The target is release factor glutamine methyltransferase from Alphaproteobacteria.

Target sequence: MNMTEDTQRLRSLRQRAIARLVEAGINEAARDVDVLLEESLGLSALDFLLEPDQVVSQPCAEEFGRLLDRRLQREPVSQILGQRDFWSLRFKVTRDCLTPRPDSETLIEAALEALPDKTAPLDVIDFGTGSGCLLLSFLSEFPNARGTAVDLSRQALTIARENAQNLGYVERCHFLQSDWDAALPTDRRFDVVLCNPPYIGLHEAADLESDVREYEPHMALFAEEEGLREYRRLTEIIPRRIKPGGQVFLEIGHLQGAAVSELFAQTSAQNIRVLPDLAGRDRCVTFHF

Starting minibinder sequence: MSERFREELSQRHARAMRRLVGASPEESERLIAQHKRDVRAFAEANGVDDATRAFVEDLLDGL

Here is the predicted structure of the unmutated complex.
């Protein structure tokens, strides 16, 4: 069965795909379509502007159609691609780890500001590493640093290890399945702590988009005690795991800055600050010991 | 438009679009605004002609 030439043209393919996603109730349909076209055809938004009437080969149109069908089932685009850009790096992602969000880059910006000597041989731990995005982004900026990636999920650590290999940092990494610090040697301490703990309160679950609720691991999202339980645990853990003068960078929910600061004020933490993300919302609590 | 400028513009734009995937409305608004500023500054630093500047604005208007 032959498709019409008009059906195979990039402009027509794109417009029909957008219409299908809009009809399915997907917000930002054009954006999703354009990313899926780039993945399947290798064509950018520039290529569309320059040659919108180019003919798309049948194999390419069929590949795009398969990706579009997955999106129509509400699968997140990052999982369809199996990848996410974070901190100018590209990470493999799956259902087994939290997809990196742009807001988490705030922790890396904070680290660059607090740690001006990029050549320092820092020993870094990433508690709840997920895809490895925080640790590996840190290692990209601090070439003499070594990292320990900790996660309760063995599946997440498999992904983090693959990312470390793909990015060329695996020799500077150690991967440890652990409930926070439980599997660490008793006297092991670090210069830097990175942590994006689960902090979404269970009462907030209905406010999440179905894509997140259905496709992201719930252990990586939710915390008891209205989202504060893991921070309370970290007030016990971090002081025994940080070296004197060591720096801590914690991601927070945008309404948690005061509560999390108050928790760590009960420790020997010094210079507790709440830092905003690009949207101006509180995102990172930093301090040192 | 020079081939070097086109290639770098394409990479910058594609990266920015991939960052918007799954972003909240508030994150998207800030990321888009930042990307528009960055691309306009990049075009200005490269001394692009009027035709290229119009092309850049067409690209950014699609956001």
């Amino acid at each position: 069965m032959n498709m019409t030439e008009d059906t195979q043209r990039l402009r027509s393919l794109r417009q029909r795909a957008i219409a299908r996603l809009v009809e399915a109730g997907i917000n930002e349909a054009a954006r999703d379509v354009d990313v899926l076209l780039e993945e399947s055809l290798g064509l950018s938004a520039l290529d569309f502007l320059l040659e919108p009437d180019q003919v798309v080969s049948q194999p390419c149109a069929e590949e795009f159609g398969r990706l579009l069908d997955r999106r129509l089932q509400r699968e997140p685009v990052s999982q369809i691609l199996g990848q996410r850009d974070f901190w100018s790096l590209r990470f493999k992602v799956t259902r087994d780890c939290l997809t990196p969000r742009p807001d988490s880059e705030t922790l890396i910006e904070a680290a660059l500001e607090a740690l001006p000597d990029k050549t320092a041989p820092l020993d870094v731990i990433d508690f709840g590493t997920g895809s490895g995005c925080l640790l590996l982004s840190f290692l990209s900026e601090f070439p003499n640093a070594r990292g320990t990636a900790v996660d309760l999920s063995r599946q997440a650590l498999t992904i983090a290890r693959e990312n470390a290999q793909n990015l060329g940092y695996v020799e500077r990494c150690h991967f440890l399945q652990s409930d926070w610090d439980a599997a660490l040697p008793t006297d092991r301490r670090f210069d830097v702590v990175l942590c994006n703990p689960p902090y979404i309160g269970l009462h907030e679950a209905a406010d999440l988009e179905s894509d997140v609720r259905e496709y992201e691991p719930h252990m990586a999202l939710f915390a008891e005690e209205e989202g504060l339980r893991e921070y309370r645990r970290l007030t016990e853990i971090i002081p025994r795991r940080i070296k004197p003068g060591g720096q801590v960078f914690l991601e927070i929910g945008h309404l948690q800055g005061a509560a999390v600061s108050e928790l760590f004020a009960q420790t020997s933490a010094q210079n507790i600050r709440v830092l905003p993300d690009l949207a101006g919302r509180d995102r990172c609590v930093t301090f040192h010991f | 438009m020079s081939e070097r400028f086109r290639e770098e513009l394409s990479q910058r734009h594609a990266r920015a679009m991939r960052r918007l995937v799954g972003a909240s409305p508030e994150e998207s608004e800030r990321l888009i605004a930042q990307h528009k500023r960055d691309v306009r500054a990049f075009a200005e630093a490269n001394g692009v002609d009027d035709a290229t500047r119009a092309f850049v604005e067409d690209l950014l208007d699609g956001l």

All structures and binding effects described here are computed predictions, not measurements.

## Step 1: Val21Trp + Glu27Lys

The binder's loop residue Val21 rests against target Val77 and makes a backbone hydrogen bond to Arg84, while binder Glu27, in helix 2, pairs with target Arg101. Here the two substitutions lower predicted binding, so the starting design remains the parent, the best design so far. Neither new side chain can be placed reliably, leaving the cause unresolved.

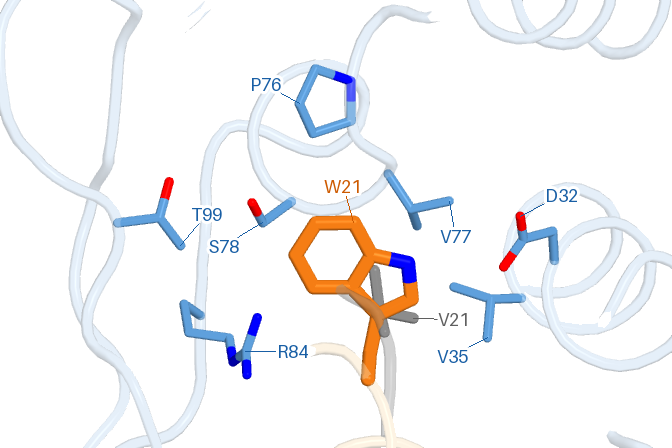
Val21Trp, with the old side chain in gray, the new one in orange, and target residues including Val35, Val77 and Arg84 in blue. These views use one predicted model apiece and draw its polar contacts as dashes; some don't hold up in repeat predictions, and the text doesn't count them.

## Step 2: Met17Arg

Met17, in binder helix 1, only grazes target Val35. With Met17Arg, predicted binding improves greatly, and this variant becomes the parent. The arginine forms a salt bridge with target Glu38, hydrogen-bonds to the Ala45 backbone and lies against Phe48. Other helix 1 residues gain contacts too, suggesting that, in this parent, reaching the acidic target helix seats the binder better.

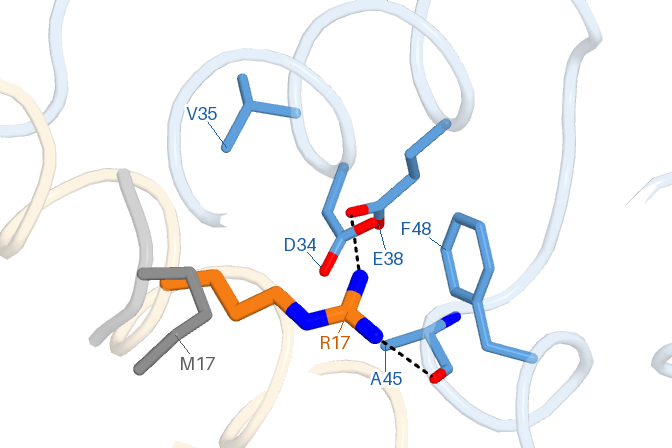
Met17Arg beside target Asp34, Val35, Glu38, Ala45 and Phe48.

## Step 3: Arg15Lys

Arg15, in binder helix 1, leans on target Asp85 and Ser88. Predicted affinity after Arg15Lys stands about level with that of the parent, which is kept. Lysine retains the charge but only brushes these residues, so close packing here probably contributes little.

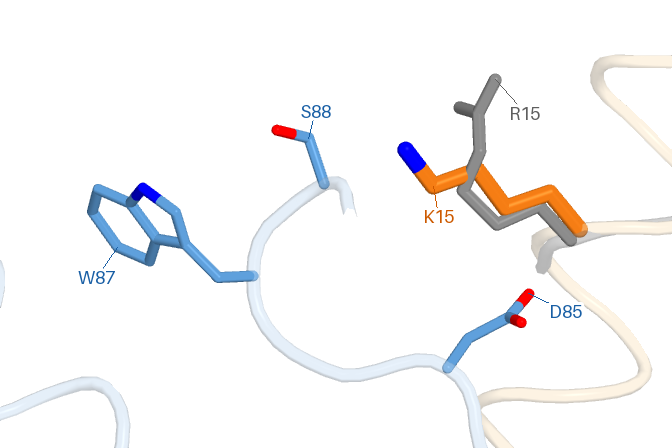
Arg15Lys near target Asp85, Trp87 and Ser88.

## Step 4: Leu31Met + Phe55Ile

Leu31, in binder helix 2, touches target Leu278, while Phe55, in binder helix 3, covers target Leu46, Leu49 and Leu50. This pair of hydrophobic substitutions strengthens modelled binding to the target, and both are carried forward.

Met31 now meets target Pro102, and Ile55 keeps only target Leu50. Elsewhere, binder Arg17 gains a salt bridge to target Asp34, and binder Asp58 reaches target Leu49. The binder may settle into a better overall fit, but neither substitution can be credited alone.

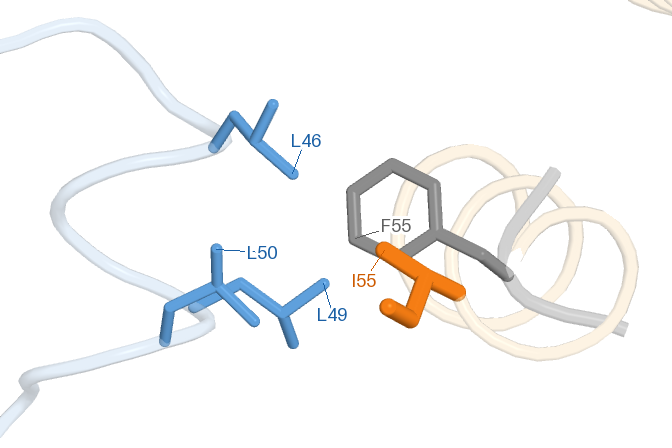
Phe55Ile beside target Leu46, Leu49 and Leu50.

## Step 5: Arg17Met

Binder Arg17 now bridges target Asp34 and Glu38 and touches Ala45. Here the return to methionine keeps predicted binding roughly steady, and the parent retains arginine. The salt bridges disappear, but Met17 lies against target Arg31, and binder Arg6 and Leu9 pick up target Leu50 and Leu46. This packing may compensate, which would make the value of arginine depend on the surrounding sequence.

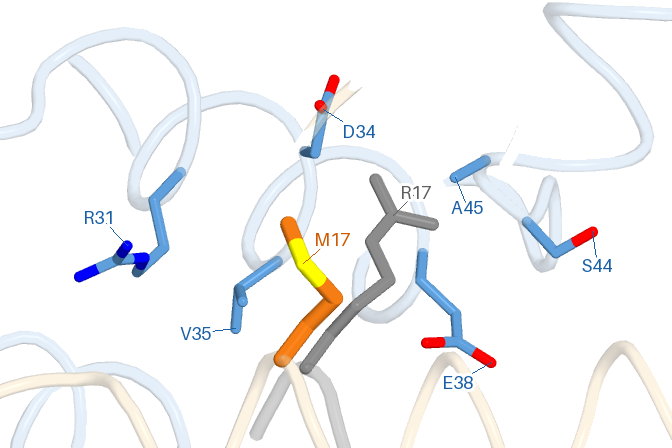
Arg17Met among target Arg31, Asp34, Glu38 and Ala45.

## Step 6: Leu20Tyr

Leu20, at the end of binder helix 1, sits against target Arg31 and makes a backbone hydrogen bond to it. With Leu20Tyr, predicted binding weakens sharply, so leucine stays. Tyrosine hardly contacts that arginine, and binder Arg18 loses its backbone hydrogen bond to target Arg84. The ring probably fits poorly and displaces the neighboring backbone.

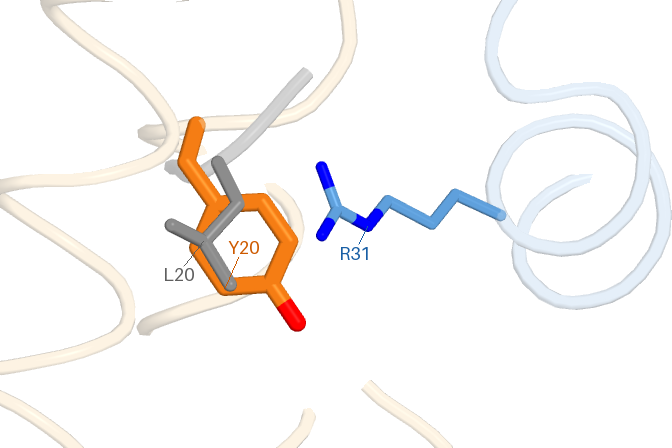
Leu20Tyr next to target Arg31.

## Step 7: Leu59Tyr

Leu59, in binder helix 3, contacts target Ala45. Computed affinity after Leu59Tyr stands far below that of the parent, and the substitution is dropped. The tyrosine's position is uncertain, so crowding by its larger, more polar side chain is only a possible explanation.

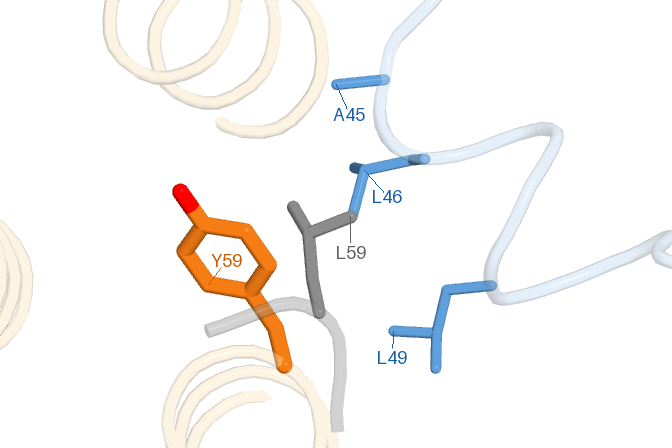
Leu59Tyr near target Ala45, Leu46 and Leu49.

## Step 8: Leu20Trp

Binder Leu20 holds target Arg31 through both packing and a backbone hydrogen bond. The aromatic substitution Leu20Trp greatly weakens predicted binding to the target and is set aside. As with tyrosine, contact with target Arg31 nearly vanishes, and neighboring binder residues lose links to target Ala45 and Arg84. Similar results from two different rings suggest a limit on bulk or shape.

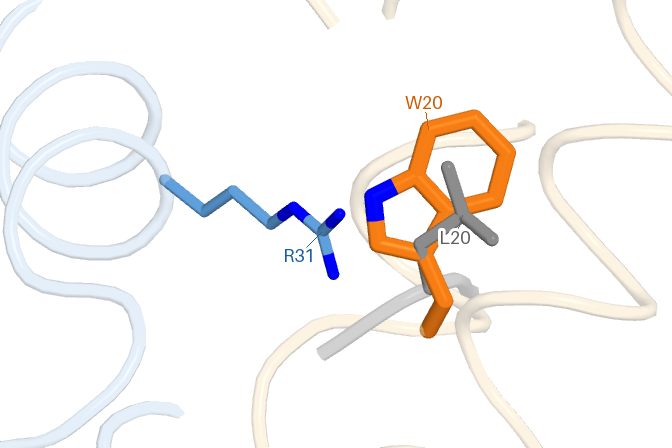
Leu20Trp next to target Arg31.

## Step 9: Glu26Phe

Glu26, in binder helix 2, rests on target Ala279. Here Glu26Phe keeps modelled binding about steady, and the parent is unchanged. Phenylalanine touches the same alanine, so this contact seems largely indifferent to charge or aromatic character.

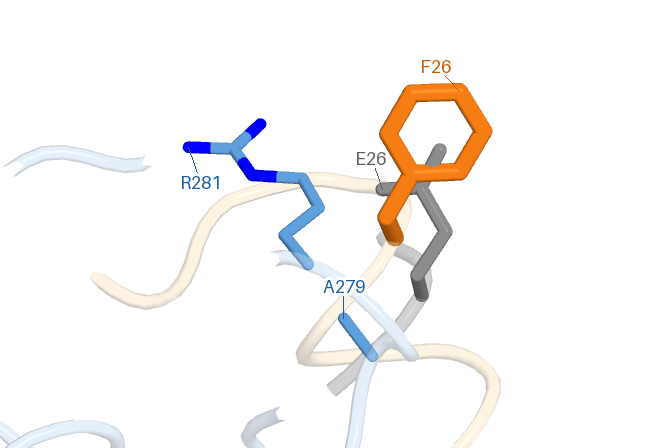
Glu26Phe beside target Ala279 and Arg281.

## Step 10: Ser28Arg

Ser28, in binder helix 2, hydrogen-bonds to target Arg31. With Ser28Arg, binding is predicted to weaken greatly, so serine stays. The new arginine touches target Glu28 but brings its positive charge close to target Arg31, which loses its hydrogen bonds to binder positions 20 and 28. Repulsion and added bulk probably both disturb this site.

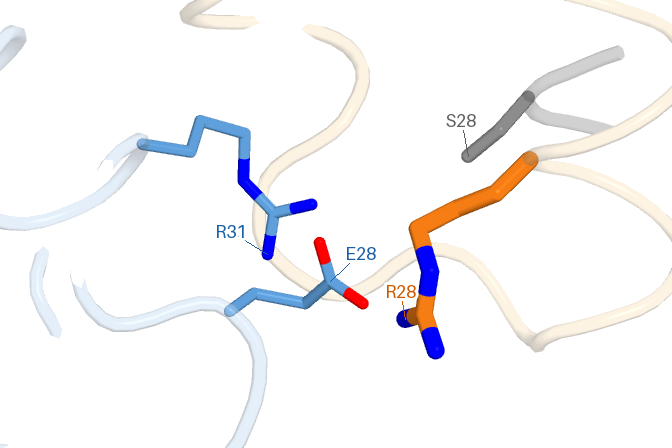
Ser28Arg with target Glu28 and Arg31.

## Step 11: Arg18Gln

Arg18, in binder helix 1, forms a salt bridge with target Asp85, lies against the like-charged Arg90 and makes a backbone hydrogen bond to Arg84. Expected affinity after Arg18Gln stands below that of the parent, which is retained. Glutamine preserves only the backbone bond, suggesting that the salt bridge and packing outweigh any repulsion from target Arg90.

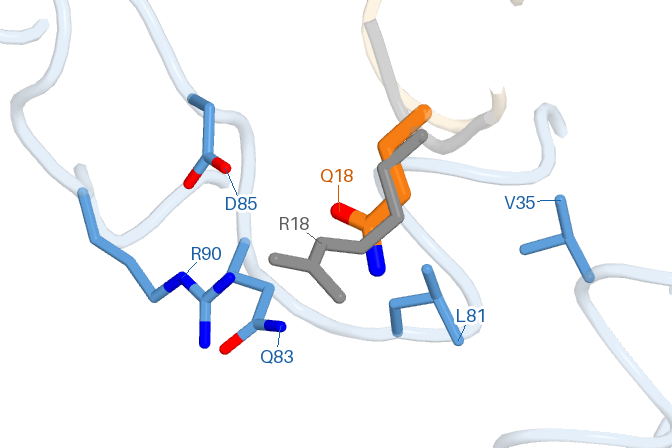
Arg18Gln near target Gln83, Asp85 and Arg90.

## Step 12: Arg18Trp + Leu20Glu

In the parent, Arg18 pairs with target Asp85, and Leu20 lies along target Arg31. This double substitution in helix 1 greatly weakens computed binding to the target and is not kept.

Trp18 spreads across target residues including Val35, Val77 and Leu81 and hydrogen-bonds to Asp85, while Glu20 preserves leucine's contacts. However, the salt bridge to target Asp85 is gone, as is the one from binder Arg17 to target Glu38. Broader packing apparently cannot offset these losses, though the two substitutions' effects cannot be separated.

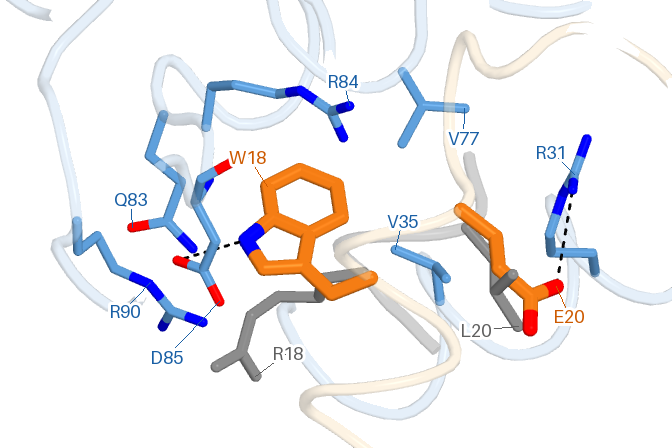
Arg18Trp + Leu20Glu among target Arg31, Val35, Val77, Arg84 and Asp85.

## Step 13: Arg17Lys + Glu27Arg

Binder Arg17 pairs with target Asp34 and Glu38, while binder Glu27 sits near the like charges of target Asp103 and Asp277. Here the two substitutions lower predicted binding, and neither is adopted. Lys17 reaches only target Asp34. Arg27 gains a salt bridge to target Asp103 but approaches target Arg283, perhaps trading one repulsion for another. Either substitution could account for the decline.

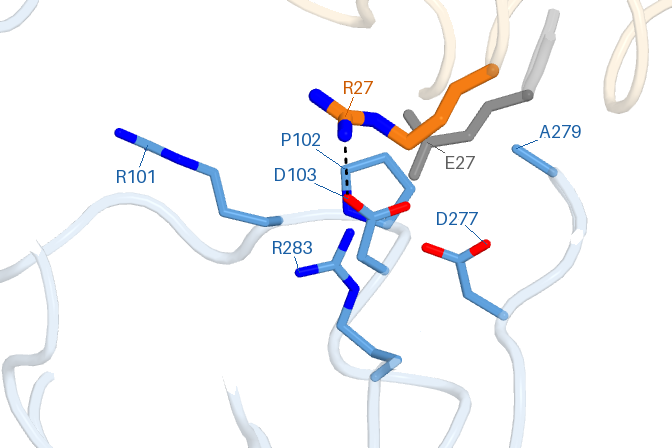
Glu27Arg near target Arg101, Asp103, Asp277 and Arg283.

## Step 14: Val21Met

Val21, in the binder's loop, nestles against target Val35 and Val77 and makes a backbone hydrogen bond to Arg84. With Val21Met, modelled binding weakens, so valine remains. Methionine touches both target valines, but the backbone bonds from binder positions 18 and 21 to target Arg84 are lost. The longer side chain probably pushes the loop out of position.

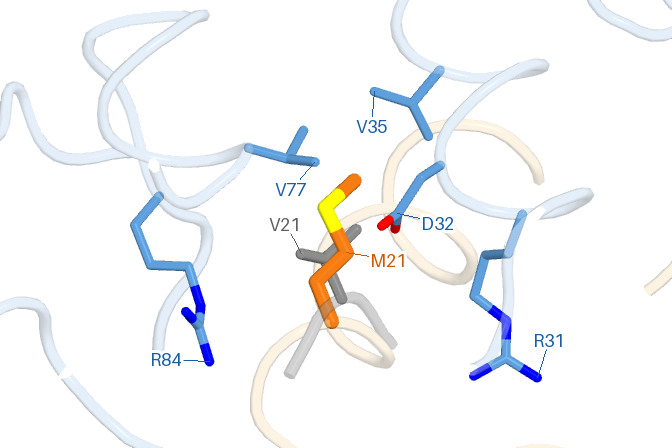
Val21Met beside target Val35, Val77 and Arg84.

## Step 15: Arg19Tyr

Arg19, in binder helix 1, touches target Asp85 and forms a salt bridge with Glu105. Predicted affinity after Arg19Tyr falls below that of the parent, so arginine is kept. Tyrosine makes hydrogen bonds to target Glu105 and the Trp87 backbone, plus a backbone bond to Arg84. These seem to be worth less than a positive charge on this acidic patch.

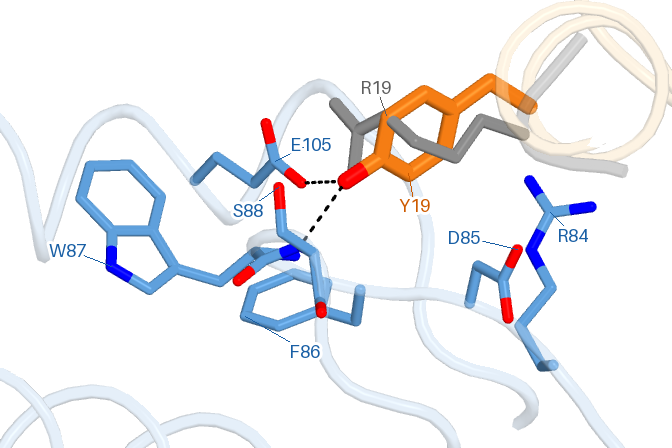
Arg19Tyr among target Arg84, Asp85, Trp87 and Glu105.

## Step 16: Ala41Glu

Ala41, in binder helix 2, has no lasting contact with the target. The acidic substitution Ala41Glu leaves predicted binding essentially as it is and is not carried forward. Glutamate also stays clear of the target, which probably explains the lack of effect.

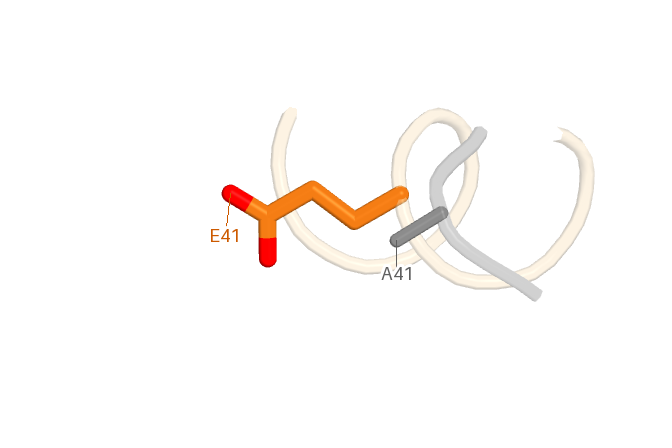
Ala41Glu, with no target residue near enough to be shown.

## What the predictions favor

The best design in the series carries Met17Arg + Leu31Met + Phe55Ile and is predicted to bind far better than the start.

Final sequence: MSERFREELSQRHARARRRLVGASPEESERMIAQHKRDVRAFAEANGVDDATRAIVEDLLDGL

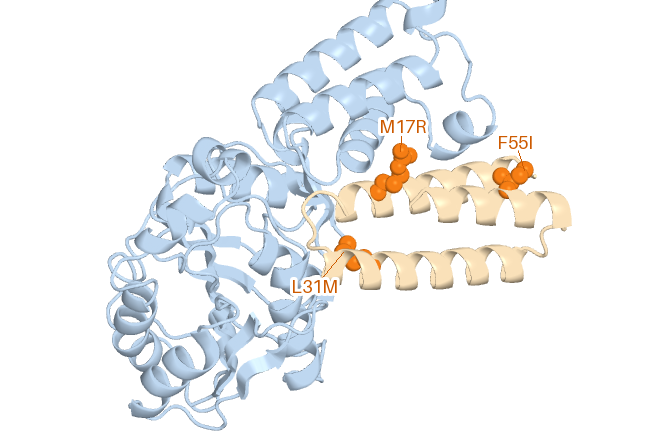
The final complex, with the target in pale blue, the binder in pale orange and the side chains that differ from the start as orange spheres.

The predictions favor an interface centered on binder positions 17 to 21. Arginines at 18 and 19 complement target Asp85 and Glu105. Arginine at 17 suits target Asp34 and Glu38, although methionine does about as well once Met31 and Ile55 are present. Leucine at 20, compact valine at 21 and small, polar serine at 28 appear to preserve the hydrogen bonds to target Arg31 and Arg84.

Around this center, nonaromatic hydrophobic side chains fare best among those tried: binder Met31 and Ile55, favored as a pair, on target Pro102 and Leu50, and binder Leu59 on target Ala45. Binder positions 15, 26 and 41 tolerate the substitutions tested without benefit.

The predictions argue against large rings at 20 or 59, a longer side chain at 21, arginine at 28, and giving up the positive charge at 18 or 19, even in exchange for more contacts.